Designing a nanobody against an Anaerobacillus DUF2564 family protein

An aspartate stands out on the helical face of this target, a DUF2564 family protein from Anaerobacillus, where it meets lysine, asparagine and arginine from the starting nanobody. All structures and outcomes here are computed, and none has been checked by experiment.

Target sequence: MGSIPVEQAMLAIQQAKVAIQQGLKRTDSEQFSAVEKQLQQALQIIDDAKQKSSANEGQLLEQANVAVLDTIEQLQQTKLPPNLQNG

Starting nanobody: QVQLQESGGGLVQPGGSLRLSCSASGSIFSDYYMGWYRQALGKQRELVANIKPNGRIYYIDSVKGRFTISRDNAKNMVYLQMNSLKPEDTAVYFCNALLVRTTGPSLLKTYWGQGTQVTVSS

Predicted structure:
């Protein structure tokens, strides 16, 4: 039996990555909001599961959390601020 | 709104240590997921570590056991202690703040610092 919170988080990550790869923009407001909501919900699901987790589930939840946060960053780059430059 | 300023980067030999600091200005610092990202030359920026409002901490696998993130909500500071540094850790390190909302037109809002360079080289 797989962990439902991890599976839900990975689905949200996959959907977000596909949308970003296909050129998701803020002008696609319905799709952007749906992806944003799924990633927000994934964060909450992981946090709730980690609070209740046994030791054997914790590593997968930690990896899922890192992946969700990384995917959120990728989504936010669709409106990259002009001053995020390295010099 | 939040403004972030990193410090503590520099040049260090492999096996060495550095401590990065990020000061935040603005209200409601304790409500933010605070994190560190890094961007190596020619690569996409990647998450390194994150600490939630409730204090829960997450790391990517490549830094686990070597890096420690912490926050001081009273001082509006977040830190990244980096031990056992490797050449692969060379990057510009960015402080990040993420506000997660349950309602409104934007559920996820992020703020970035300007970055601090970490170079691990013999």
């Amino acid at each position: 039996m797989g962990s439902i919170p991890v599976e839900q988080a990975m689905l949200a990550i996959q959907q977000a990555k596909v949308a970003i790869q296909q050129g998701l923009k803020r002008t696609d407001s319905e799709q952007f909001s749906a992806v944003e909501k799924q990633l927000q919900q994934a964060l909450q699901i992981i946090d709730d599961a980690k609070q209740k987790s046994s030791a054997n589930e914790g590593q997968l939840l930690e990896q899922a959390n890192v992946a969700v946060l990384d995917t959120i960053e990728q989504l936010q780059q669709t409106k990259l601020p002009p001053n995020l430059q390295n010099g | 709104q939040v403004q972030l300023q990193e410090s503590g980067g520099g040049l260090v030999q492999p096996g060495g240590s550095l401590r990065l600091s990020c000061s935040a200005s603005g209200s409601i610092f304790s409500d933010y997921y605070m994190g560190w990202y890094r961007q190596a030359l020619g690569k996409q920026r990647e998450l390194v570590a994150n600490i939630k409002p409730n204090g829960r901490i997450y790391y990517i696998d490549s830094v686990k056991g070597r890096f420690t993130i912490s926050r001081d909500n009273a001082k509006n500071m977040v830190y990244l202690q980096m031990n056992s540094l490797k050449p692969e850790d060379t990057a510009v390190y960015f402080c990040n703040a993420l506000l997660v909302r349950t309602t409104g037109p934007s559920l996820l809002k992020t703020y970035w610092g300007q970055g601090t360079q970490v170079t691990v080289s013999s």

Numbering is sequential along each chain and follows no antibody scheme. The aspartate, target D47, faces the binder's CDR2 loop. CDR3 lies against target E36, Q40 and I72, while the framework covers target V66, L69 and E73. Each design is made from, and compared with, the best so far, called the parent.

Design 1. What does L108I do in the binder's CDR3? Result: Predicted affinity is lower. The leucine rests against target E36, Q40 and I72, and its backbone hydrogen-bonds to E36. With isoleucine, the binder cannot be placed reliably. The side chains are equal in size, so branching next to the backbone may fit this spot poorly.

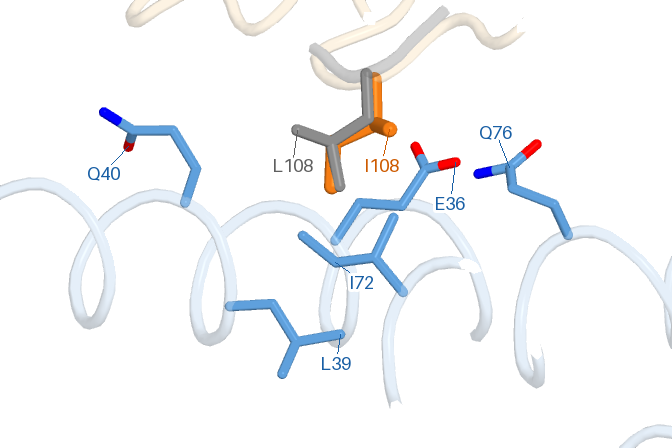
L108I, with the old side chain in gray, the new one in orange and target E36, L39, Q40, I72 and Q76 in blue. Dashes in these pictures mark polar contacts in a single prediction; only those that persist from model to model count as bonds in the text.

Design 2. How does Y33T in CDR1 fare? Result: It comes out behind in the prediction. The tyrosine lies against target L43, whereas the threonine design has no well-defined binding position. Threonine may be too short to reach the target helix.

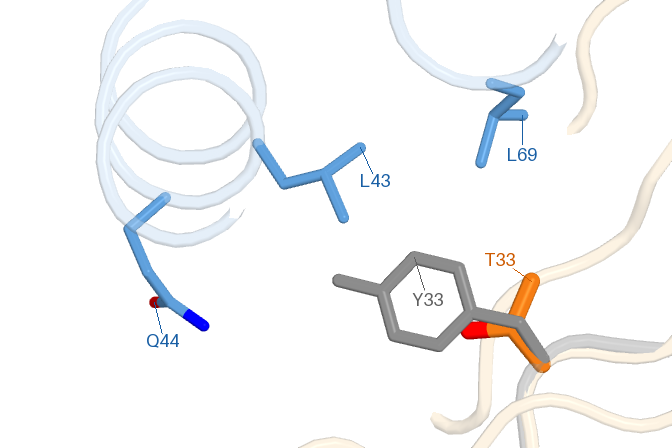
Y33T laid onto the parent's pose, near target L43, Q44 and L69.

Design 3. What follows from Y58M in CDR2? Result: Predicted affinity is about the same, and the parent stays. Tyrosine contacts target E62 and N65, while methionine contacts N65 and V66, apparently an even trade.

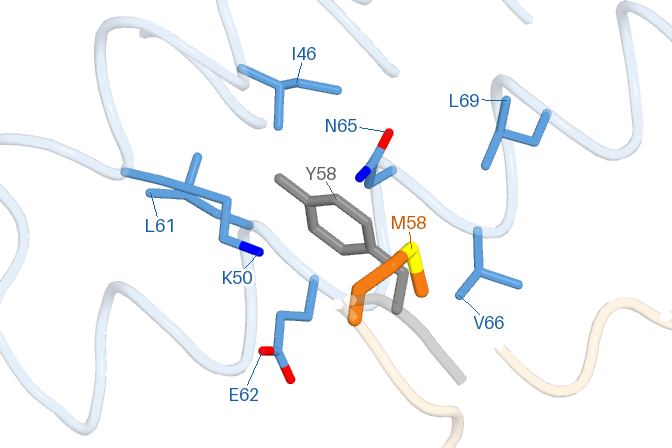
Y58M among target residues including E62, N65 and V66.

Design 4. And Y58A at the same position? Result: The design is about level in silico and is not kept. Alanine gives up the tyrosine's contacts, and the binder shifts. Framework Y37 gains a hydrogen bond to target N65 and packing against V66 and L69. Meanwhile, binder Y33 leaves target L43, and binder L47 and N50 leave target L69. These gains and losses may cancel.

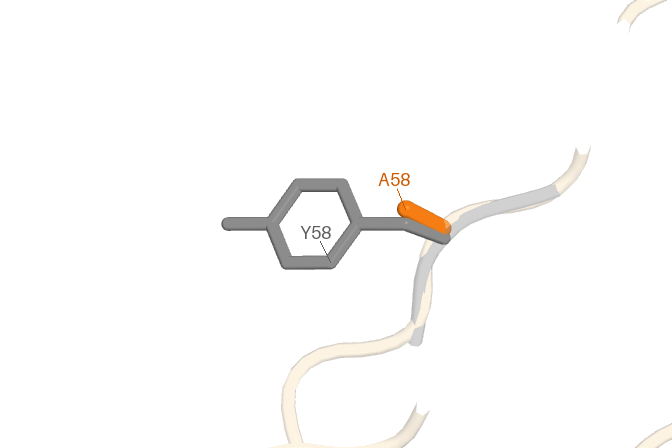
Y58A, with the parent laid onto the new pose and no target residue close enough to draw.

Design 5. What happens with L108R in CDR3? Result: The modelled interaction gets weaker. Arginine could in principle pair with target E36, but no dependable pose emerges. As isoleucine also falls behind, the spot beside target I72 seems to suit both leucine's shape and its nonpolar character.

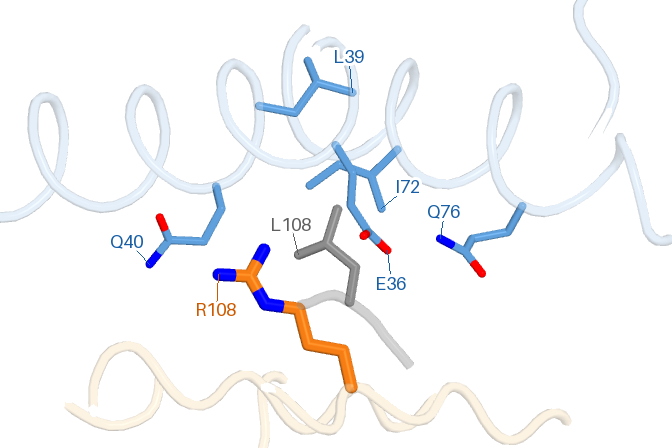
L108R laid onto the parent's pose, near target E36, Q40 and I72.

Design 6. What is the effect of T110L in CDR3? Result: It outperforms in silico and becomes the parent. Threonine touches only target Q76, whereas leucine reaches the nonpolar L69 and I72 and hydrogen-bonds to Q76 through its backbone. The binder shifts, bringing its Y37 to target N65 and L69 and its I60 to target E62. Binder Y33 loses target L43, and binder L47 and N50 lose target L69. Y58A causes similar rearrangements without benefit, so the new hydrophobic packing is the likelier source of the gain.

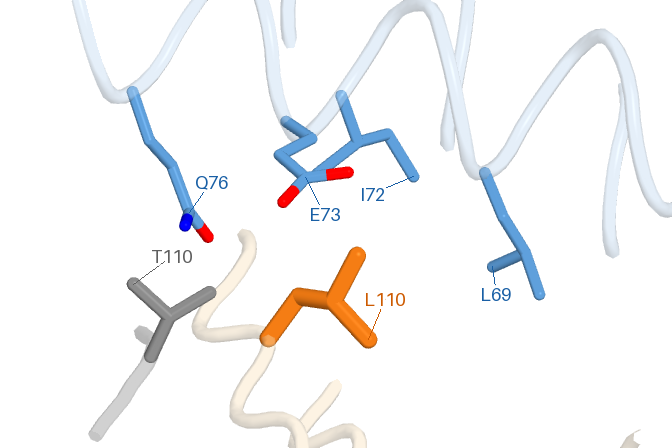
T110L beside target L69, I72, E73 and Q76.

Design 7. How does L107V in CDR3 compare? Result: This design is expected to be a weaker binder. Leucine lies along target E36 and K37, with a backbone hydrogen bond to E36. Valine makes only a backbone hydrogen bond to target Q40, and binder L108 also loses its bond to E36. Leucine's longer reach probably helps seat the loop.

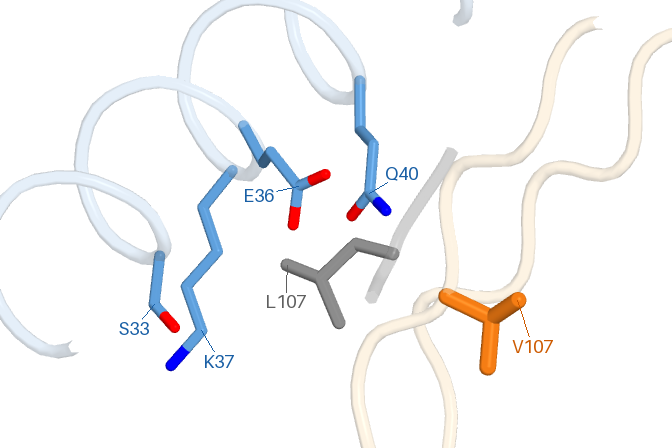
L107V with target S33, E36, K37 and Q40.

Design 8. What if Y33F, K52M and L107T are combined, one in each CDR? Result: Predicted affinity is far lower, and the binder's placement becomes uncertain. In the parent, Y33 grazes target Q44 and D47, K52 forms a salt bridge with target D47, and L107 rests on target E36 and K37. Shortening L107 is a plausible cause, given L107V, but no substitution can be singled out.

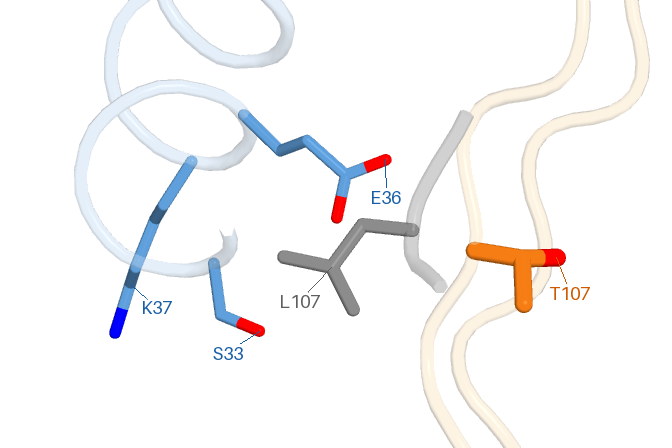
L107T laid onto the parent's pose, near target S33, E36 and K37.

Design 9. What does Y33R do in CDR1? Result: The modelled interaction gets stronger, and R33 joins L110 in the parent. Where tyrosine only brushes target Q44 and D47, arginine forms a salt bridge with D47, although binder R56 loses its packing against target Q51. Length and positive charge, both absent in threonine, probably suit this position.

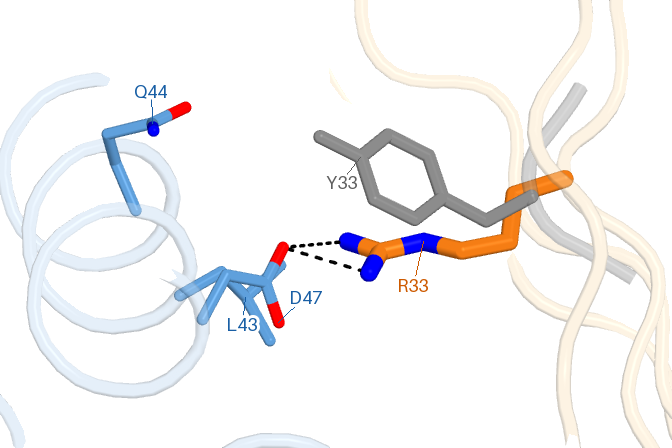
Y33R with target L43, Q44 and D47.

Design 10. Does K109N in CDR3 make a difference? Result: The prediction hardly moves, so lysine stays. Asparagine removes a positive charge near target R26 and lightly touches Q76. Elsewhere, binder R45 gains a salt bridge to target E73, binder L98 meets target L43, and binder S106 hydrogen-bonds to target K79. These favorable-looking contacts leave the flat outcome unexplained.

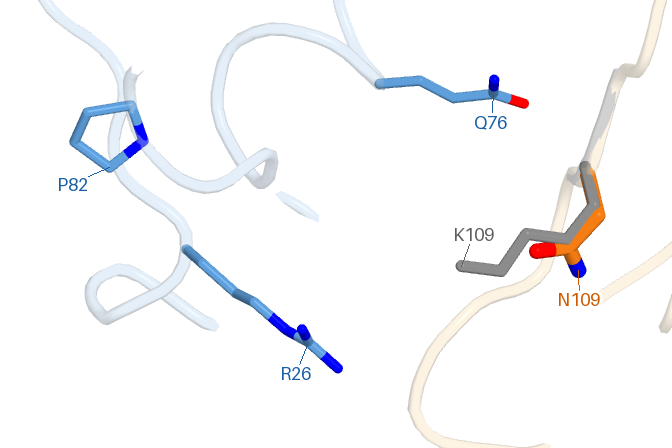
K109N near target R26, Q76 and P82.

Design 11. What about T102S, also in CDR3? Result: Predicted affinity is essentially unchanged, as is the parent. Threonine skims target K37 and Q40, and serine makes no lasting contact, while binder K52 adds packing against target D47. The lost methyl group seems to matter little.

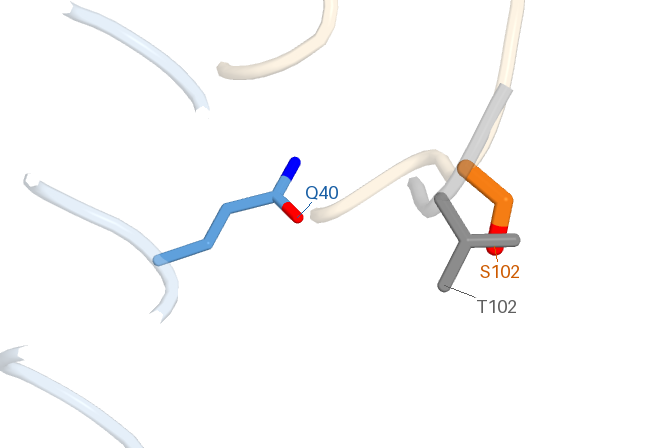
T102S near target Q40.

Design 12. How does K52R in CDR2 perform? Result: It roughly ties in silico and is not carried forward. Arginine preserves the salt bridge to target D47 and adds packing there, and binder Y58 gains a hydrogen bond and packing with target E62. Either positive side chain appears to serve equally well.

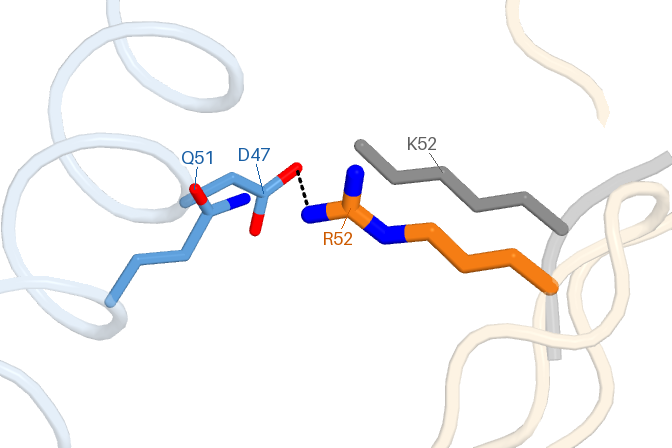
K52R with target D47 and Q51.

Design 13. What comes of L110K in CDR3? Result: The design comes out far behind in the prediction. Leucine covers target L69 and I72, while lysine yields no trustworthy pose. Burying a charge against this nonpolar patch is probably costly, which agrees with leucine's advantage over threonine.

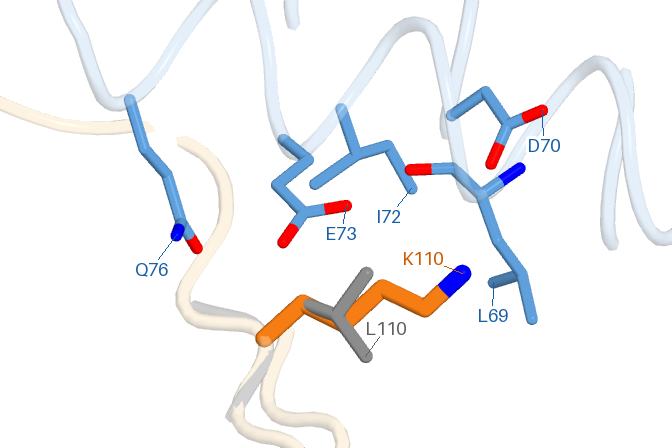
L110K laid onto the parent's pose, near target L69, I72, E73 and Q76.

Design 14. How do Y58F in CDR2 and T102G and T103S in CDR3 do together? Result: The combination underperforms in silico. Phenylalanine keeps the contact that Y58 makes with target K50 in this parent. Glycine loses the faint touch on target K37 and Q40, position 103 has no stable contact either way, and binder S106 gains a hydrogen bond to target E36. The contacts do not explain the decline, though a more flexible loop might.

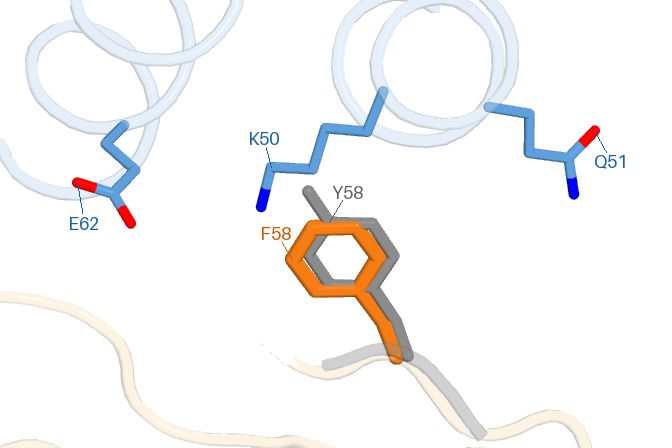
Y58F with target K50, Q51 and E62.

Design 15. What does L108R do now that the parent carries R33 and L110? Result: It is expected to be a much weaker binder. Here L108 nestles against target E36, L39 and I72, and arginine again leaves the pose unresolved. A long, charged side chain seems ill suited to this partly nonpolar spot in either parent.

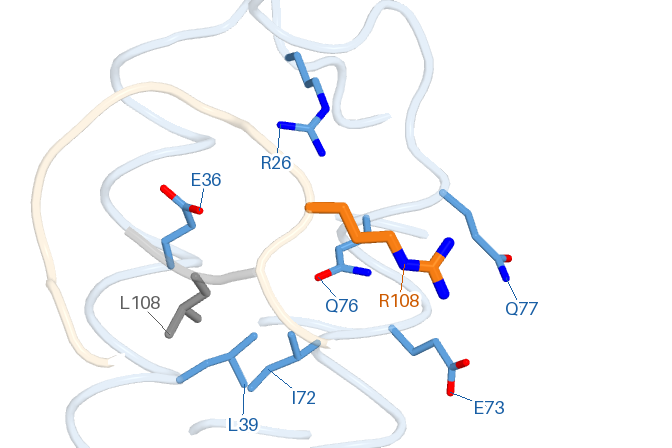
L108R laid onto the parent's pose, near target E36, L39 and I72.

Design 16. How do I28D in CDR1 and K52L and Y58L in CDR2 do together? Result: Predicted affinity is higher, and all three are kept. Position 28 has no stable target contact before or after. L52 gives up the salt bridge and only grazes target D47, while position 58 switches from target K50 to D47. Binder Y37 gains packing with target V66, and target N65 gains packing from binder L47 and a hydrogen bond from binder N50. A closer fit there may outweigh the lost bridge, but no single substitution can take the credit.

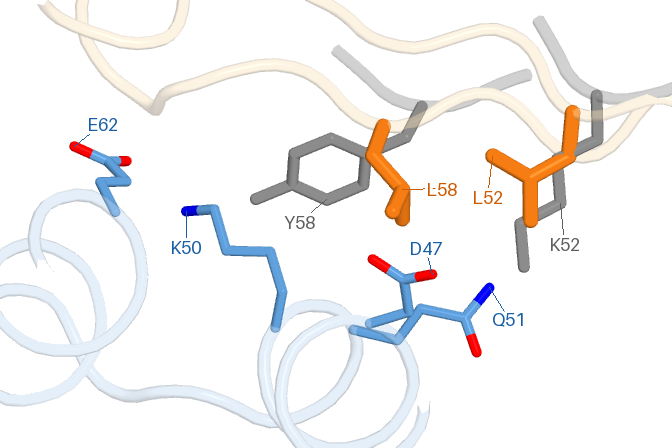
Y58L and K52L with target D47, K50, Q51 and E62.

Design 16 is the best overall, carrying I28D, Y33R, K52L, Y58L and T110L. It comes out far ahead of the starting nanobody in the prediction, and its interface is modelled with moderate confidence.

Final nanobody: QVQLQESGGGLVQPGGSLRLSCSASGSDFSDYRMGWYRQALGKQRELVANILPNGRILYIDSVKGRFTISRDNAKNMVYLQMNSLKPEDTAVYFCNALLVRTTGPSLLKLYWGQGTQVTVSS

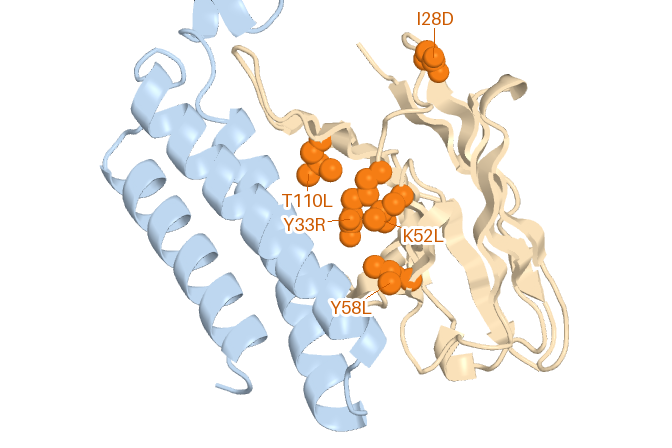
The final complex, with the target in pale blue, the binder in pale orange and the side chains that differ from the start as orange spheres.

What does this target want from a binder? The predictions favor leucines at CDR3 positions 107, 108 and 110. L107 lies along target E36 and K37, L108 against target L39 and I72, and L110 over target L69 and I72, supported by backbone hydrogen bonds to target E36, Q40 and Q76. They also favor arginine at binder position 33, paired with target D47. In the final model, binder R56 engages target D47, D48 and Q51, and binder Y37, L47 and N50 gather around target N65, although no substitution tests these positions.

Binder positions 52, 58, 102 and 109 appear more forgiving, and the best design needs neither a charge at 52 nor a ring at 58. The predictions argue against positive charge at 108 or 110, and against side chains that branch next to the backbone at 33, 107 or 108.